User: The target is the Rho termination factor-like N-terminal domain-containing protein from Clostridium.
Target sequence: MFKLKKLNVIRIVETKEEKAVLESQGFEEMGEVKPDYDNMAYNDLKQIAKDKNVEGYFSMKKEDLIAVLKGLESEGK
Starting minibinder: SLEPFMPLFKKLASMSEKEQIKLMVRVLNKVISLVKDKKFRRQLRRVRDSVLDPSNEYKMGMFMGAMEAVADQLPRDVFKRIHREVMKIINQ

Predicted structure:
């Protein structure tokens, strides 16, 4: 599934061929929806860090988990 | 998984915070004594220090995460020994 945007118009398509057609018309693929880590519960942040293989995730407080996850986001991870 | 230590978590849920901290520290000390991996021991000591920190709002979540990691990450034989010792503590 691909989500693309041109000005205020958003299109959702399921195939690479459809994506390519929209890109030829001036649409650009939207990036991943970024989680709002600052507003997540501690246990949700902990699980995300675990799933991303953050070493020692269980020994981190909420603020530390947020900082690590934001750091991974800036690295494209 | 949290399942192997659910009896521990249920016992903790019936305790005051002061009693919870005492039991969590007692369990963490036992676990630390049985883990040979230096990095994992250091992480467990960090959890213990954080449980003892009065300003830490996440004590139970951190403790539960540590025990889940014990069940998930340690060799089977080490985990089985830890599980046995922890059950002895909560059945005293």
């Amino acid at each position: 599934m691909f989500k693309l945007k041109k000005l205020n118009v958003i299109r959702i398509v399921e195939t690479k061929e459809e994506k390519a057609v929209l890109e030829s018309q001036g649409f650009e693929e939207m990036g991943e929806v970024k989680p709002d880590y600052d507003n997540m519960a501690y246990n949700d942040l902990k699980q995300i860090a675990k799933d991303k293989n953050v070493e020692g995730y269980f020994s981190m407080k909420k603020e530390d988990l947020i900082a690590v996850l934001k750091g991974l986001e800036s690295e494209g991870k | 998984s949290l399942e192997p230590f659910m009896p521990l978590f249920k016992k903790l849920a019936s305790m005051s915070e002061k009693e919870q901290i005492k039991l969590m520290v007692r369990v963490l000390n036992k676990v630390i004594s049985l883990v040979k991996d230096k990095k994992f021991r250091r992480q467990l000591r960090r959890v213990r220090d954080s449980v003892l920190d009065p300003s830490n709002e996440y004590k139970m979540g951190m403790f539960m995460g540590a025990m889940e990691a014990v069940a998930d990450q340690l060799p089977r034989d080490v985990f089985k020994r830890i599980h046995r010792e922890v059950m002895k503590i909560i059945n005293q």

Reply: Every structure and binding outcome here is computed, not measured.

User: With the starting binder as the template, is G65->Y + E68->Y + Q73->L predicted to attach better?

Reply: No, far less well, and no reliable bound structure emerges. All three mutations lie in binder helix 4. E68 gives up its salt bridge to target K50, and Q73 only grazes the target. G65 sits beside target K46, Y57 and F58, where a tyrosine may not fit.

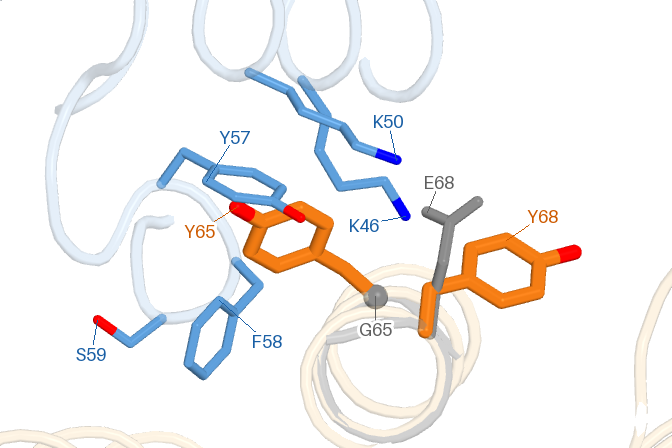
G65->Y and E68->Y overlaid on the template's pose near target K46, K50 and F58, with old side chains gray, new ones orange and target residues blue. Throughout, dashed lines are the polar contacts of just the one model drawn; the discussion ignores those that don't recur across predictions.

User: In a word or two, what is the predicted effect of Q43->K + R46->S?

Reply: Decline. In binder helix 3, K43 keeps the contacts with target G56 and F58 and adds a salt bridge to target E55. But S46 hardly reaches target S59, which the arginine rests against. The lost packing may outweigh the new charge pair.

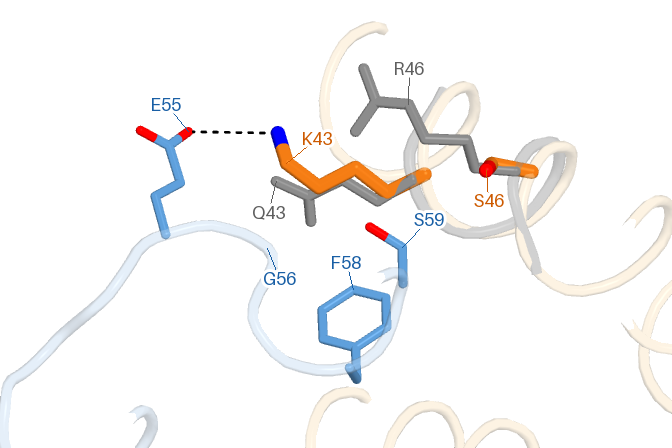
Q43->K and R46->S with target E55, G56, F58 and S59.

User: Would you expect Y58->F + A69->E to destabilise the complex?

Reply: Yes, that is the prediction. Binder loop position 58 still touches target Y42 and K62. In helix 4, E69 keeps its contact with target F58 and adds a hydrogen bond to target Y57. The contacts don't explain the decline, though partly burying a charge beside these rings could be costly.

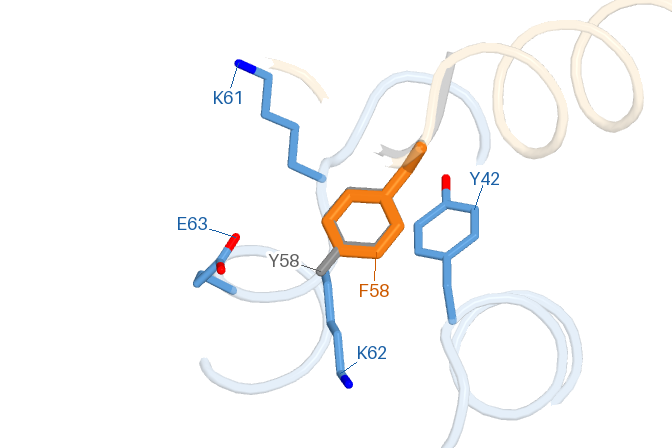
Y58->F with target Y42, K61, K62 and E63.

User: Is M62->Q + A69->G + Q73->N a gain or a loss?

Reply: A large predicted loss, with no dependable binding mode. In the template's helix 4, M62 lies against target Y42, S59, M60 and K61, and A69 against target F58. Glutamine is more polar than methionine, and glycine removes a packing methyl group, so either could contribute.

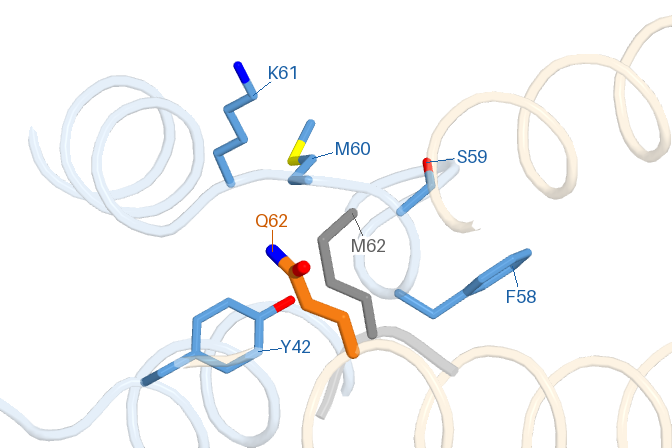
M62->Q with target Y42 and F58 through K61.

User: Sort S50->G + M62->L into stronger binder, weaker binder or no change.

Reply: Stronger binder, as modelled, and it becomes the template. Position 50 in binder helix 3 only brushes target K61 either way. L62 stays hydrophobic but touches less than methionine, mainly target S59. Binder Q73 gains a hydrogen bond to target Y57, while binder E68 and D72 lose their salt bridges to target K50. Those bridges seem dispensable, but neither mutation can be credited alone.

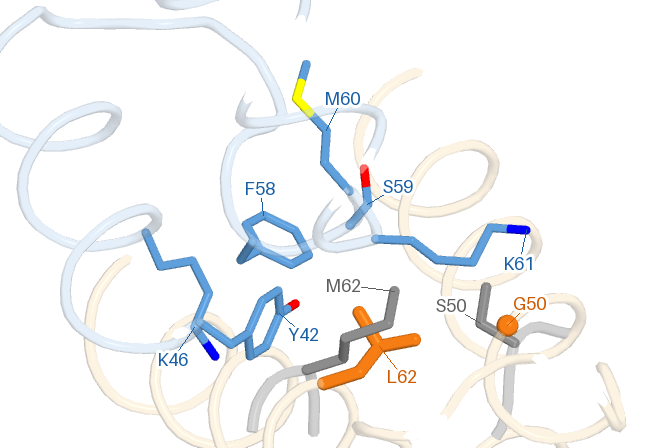
M62->L and S50->G with target Y42, S59, M60 and K61.

User: Would Y58->D be expected to bind less well than the template?

Reply: No, it is predicted to bind better, and it is carried forward. The binder's tyrosine touches target Y42 and hydrogen-bonds to target K62. Aspartate keeps only the Y42 contact, while binder Q43 picks up target S59. The ring is evidently unnecessary, and a small polar residue may sit more comfortably beside this lysine-rich patch.

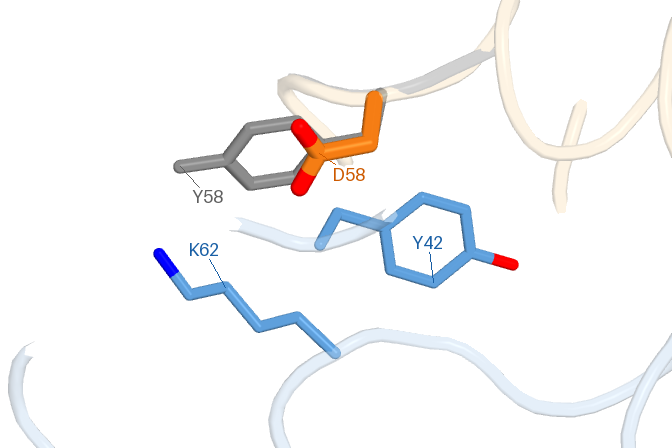
Y58->D with target Y42 and K62.

User: Does K39->E + L62->H attach better in the prediction?

Reply: No, far less well, and its placement is uncertain. K39 in binder helix 3 forms a salt bridge with target E55, which glutamate would repel. Histidine also puts a polar ring where the template's L62 meets target Y42 and S59. Either could be responsible.

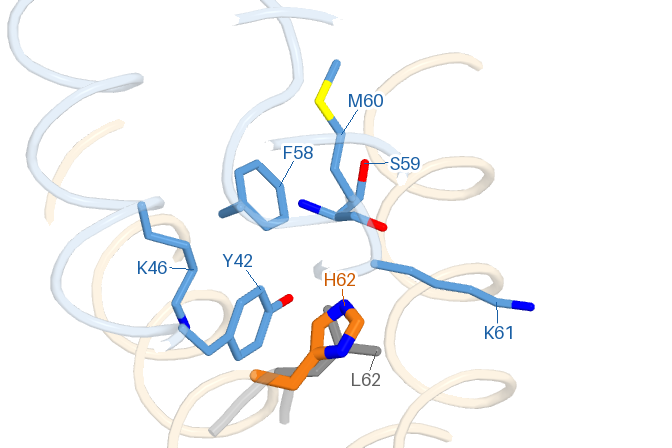
L62->H with target Y42, K46, F58 and S59.

User: Briefly, what is the computed consequence of V47->T + D58->N?

Reply: Essentially none, so the template stays. In binder helix 3, valine nestles against target F58 and S59, whereas threonine only skims them. Binder N58 keeps the contact with target Y42. Binder Q43 loses target S59 and binder L62 loses target Y42, apparently at little cost. A negative charge at binder position 58 seems optional.

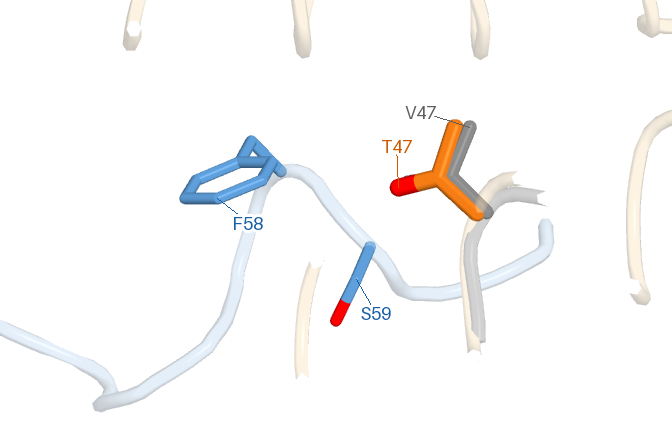
V47->T with target F58 and S59.

User: Would K39->R + Q43->L + L62->A be expected to destabilise the complex?

Reply: Yes, severely, and the prediction finds no convincing fit. Arginine could in principle still pair with target E55. However, leucine replaces a polar side chain lying along target G56, F58 and S59, and alanine probably leaves a gap by target Y42 and S59.

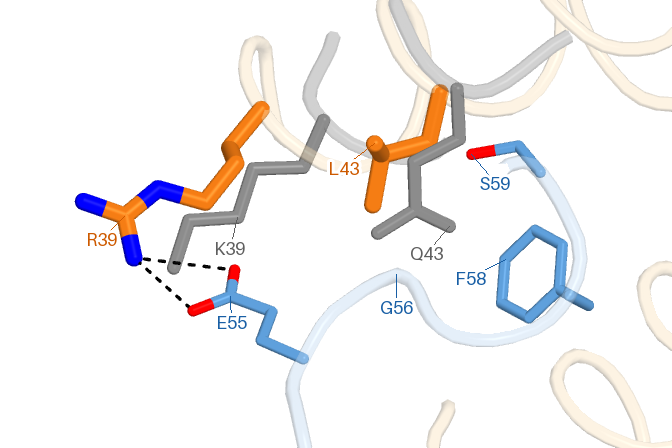
Q43->L and K39->R with target E55, G56, F58 and S59.

User: Is P7->A a gain or a loss?

Reply: Seemingly neither: the prediction is a wash, and the mutation is not kept. This position in binder helix 1 has no lasting contact with the target as either residue.

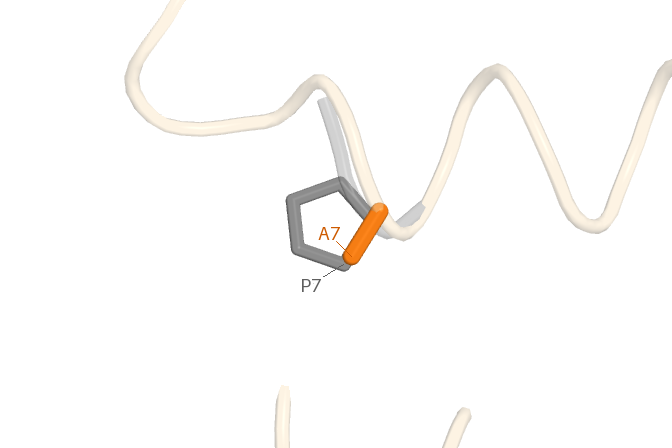
P7->A, with no target residue near enough to draw.

User: Where does F40->Y + R46->I + L62->S fall: stronger, weaker or unchanged?

Reply: Much weaker by prediction, with no trustworthy arrangement of the two chains. Binder F40 gains a hydroxyl where it meets target F58, and binder R46 loses its long reach toward target S59. Serine also strips away the hydrophobic bulk of binder L62. Their separate effects are unknown.

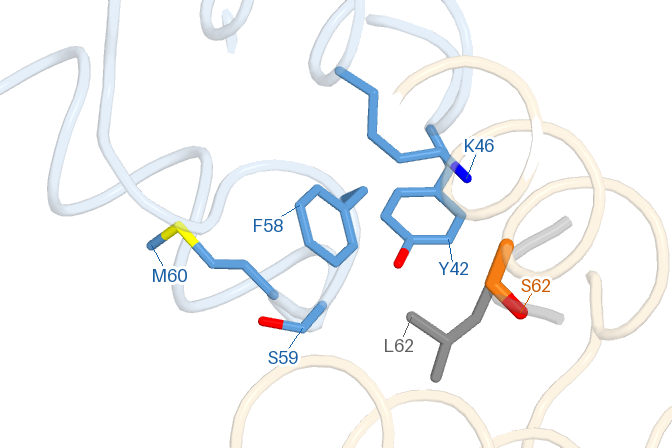
L62->S with target Y42, K46, F58 and S59.

User: Would F40->A + L44->R + N56->F bind less well than the template?

Reply: Yes, far less well in the model, which cannot place it reliably. Alanine removes the binder ring that meets target F58, and arginine brings a charge to nearby L44 in helix 3, possibly disturbing the binder's fold too. In the binder loop, a bulky ring replaces N56 against target K61.

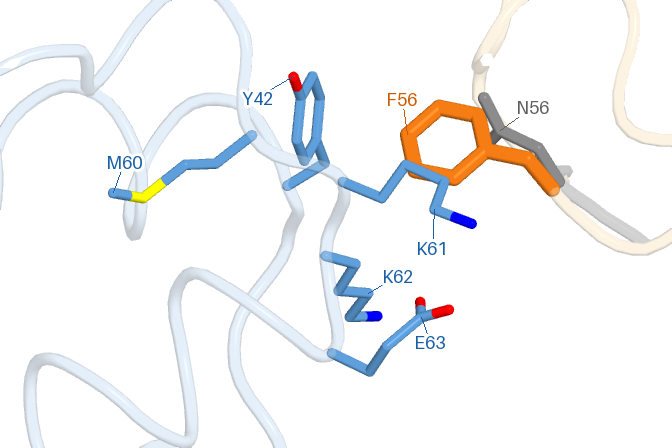
N56->F overlaid on the template's pose near target Y42 and M60 through E63.

User: Is G65->A predicted to attach better?

Reply: No, less well. The added methyl group presses on target K46 and F58, which glycine only grazes. Meanwhile binder G61 loses its backbone hydrogen bond to target K46, binder L62 loses target Y42, and binder Q43 loses target S59. Even a methyl seems to prop helix 4 away from the target, consistent with the poor result for the design carrying tyrosine here.

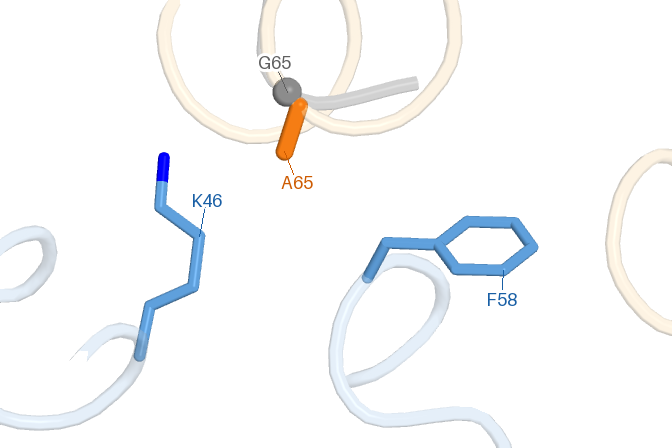
G65->A with target K46 and F58.

User: In a word or two, what does D53->E + N56->E + G61->F do to predicted binding?

Reply: Steep decline. In the binder loop, E53 loses aspartate's salt bridge to target K61, and E56 scarcely reaches that lysine. Binder F61 adds contacts with target Y42 and N43 and keeps the backbone bond to target K46. Binder D72 regains target K50, while binder Q73 loses target Y57. Losing the hold on target K61 is a plausible cause, though the new ring may share the blame.

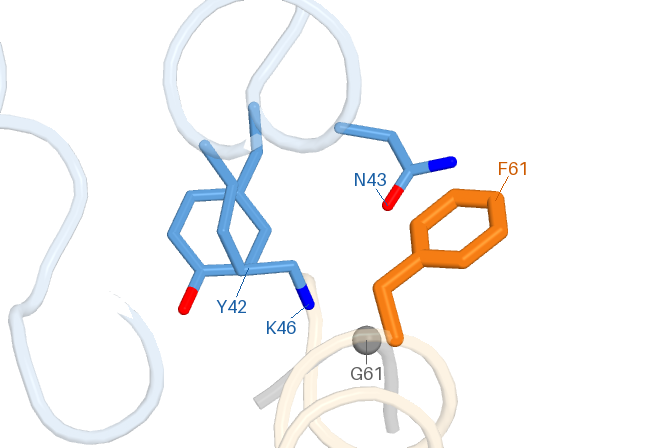
G61->F with target Y42, N43 and K46.

User: Would you expect N56->Y + L62->A to destabilise the complex?

Reply: Yes, greatly, and no credible complex is predicted. Tyrosine may crowd target K61, where binder N56 rests, and alanine again removes most of the side chain facing target Y42 and S59. Both changes echo earlier poor designs, but neither appears alone.

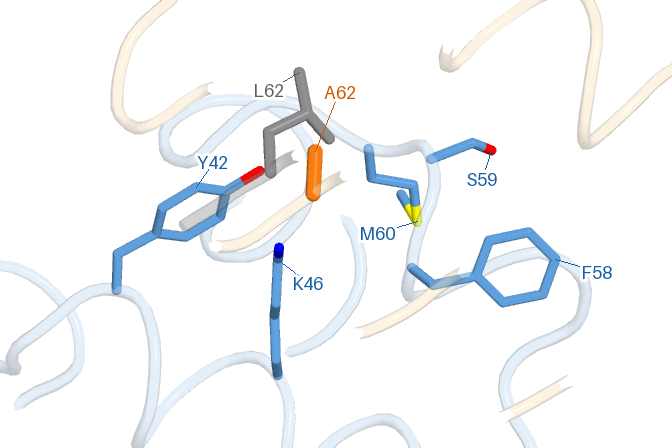
L62->A with target Y42, K46, F58 and S59.

User: Is L44->H + L62->V a gain or a loss?

Reply: Seemingly a large loss, with no well-defined pose predicted. Binder L44 only just reaches target F58, so histidine might act through the binder's own packing. Valine is hydrophobic, but it is shorter than leucine and less suited to a helix, and may fall short of target Y42 and S59.

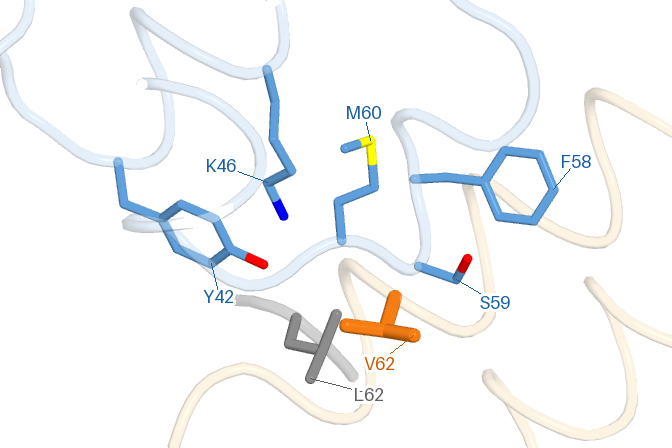
L62->V with target Y42, K46, F58 and S59.

User: Sort K59->R + G61->D + K80->M into stronger, weaker or unchanged.

Reply: Stronger in the prediction, and all three mutations are kept. Binder positions 59 in helix 4 and 80 in helix 5 make no persistent target contact before or after. Binder D61 retains the backbone hydrogen bond to target K46 and adds packing against target Y42 and N43, though binder Q43 loses target S59. Aspartate is the likeliest contributor, but it is not isolated, and phenylalanine makes the same contacts in a much poorer design.

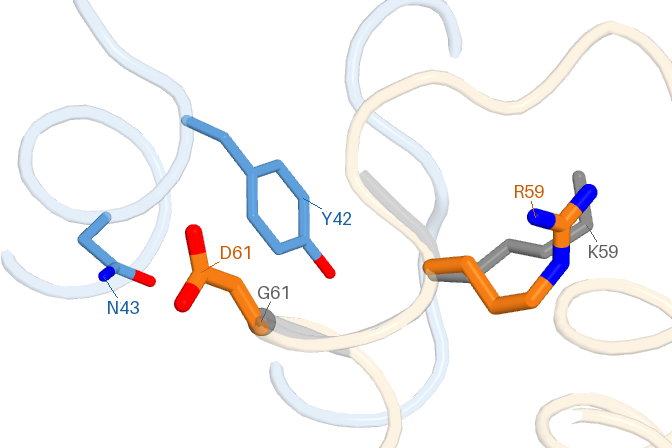
G61->D and K59->R with target Y42 and N43.

User: Which design is best overall?

Reply: This last one, carrying S50->G + Y58->D + K59->R + G61->D + M62->L + K80->M. It is predicted to bind far better than the start, with a confidently modelled interface.
Final sequence: SLEPFMPLFKKLASMSEKEQIKLMVRVLNKVISLVKDKKFRRQLRRVRDGVLDPSNEDRMDLFMGAMEAVADQLPRDVFMRIHREVMKIINQ

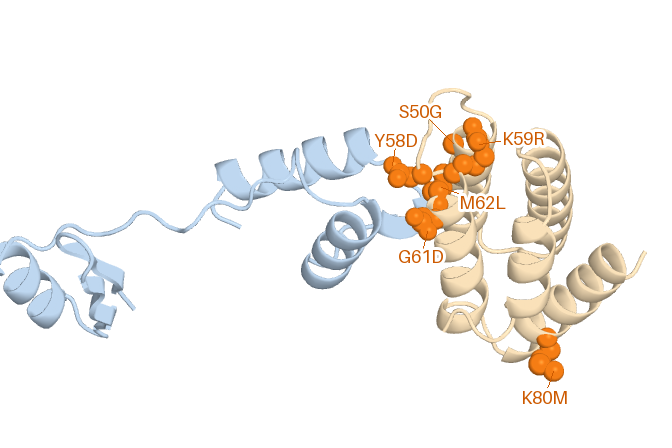
The final complex, with the target pale blue, the binder pale orange and side chains that differ from the start as orange spheres.

User: What does this target want from a binder?

Reply: The predictions favor a largely hydrophobic cradle for target F58, formed by binder F40, Q43, V47 and A69, with glycine at 65 allowing a close approach. Binder R46 and L62 cover target S59, and L62 also meets target Y42. Leucine or methionine suits position 62: every design with a shorter or more polar residue there fares far worse, although each carries other mutations.

Near target Y42, they favor small polar side chains: aspartate or asparagine at binder 58, and probably aspartate at 61, whose backbone bonds to target K46. At the edges, the best design pairs binder K39 with target E55, D53 with target K61, and Q73 with target Y57. Salt bridges to target K50 appear optional.

The predictions argue against any side chain at binder 65. Less certainly, because the mutations come in groups, they disfavor shrinking binder F40 or R46, putting charged or polar residues at 44 or 69, placing rings at 56, and breaking the salt bridges at 39 and 53.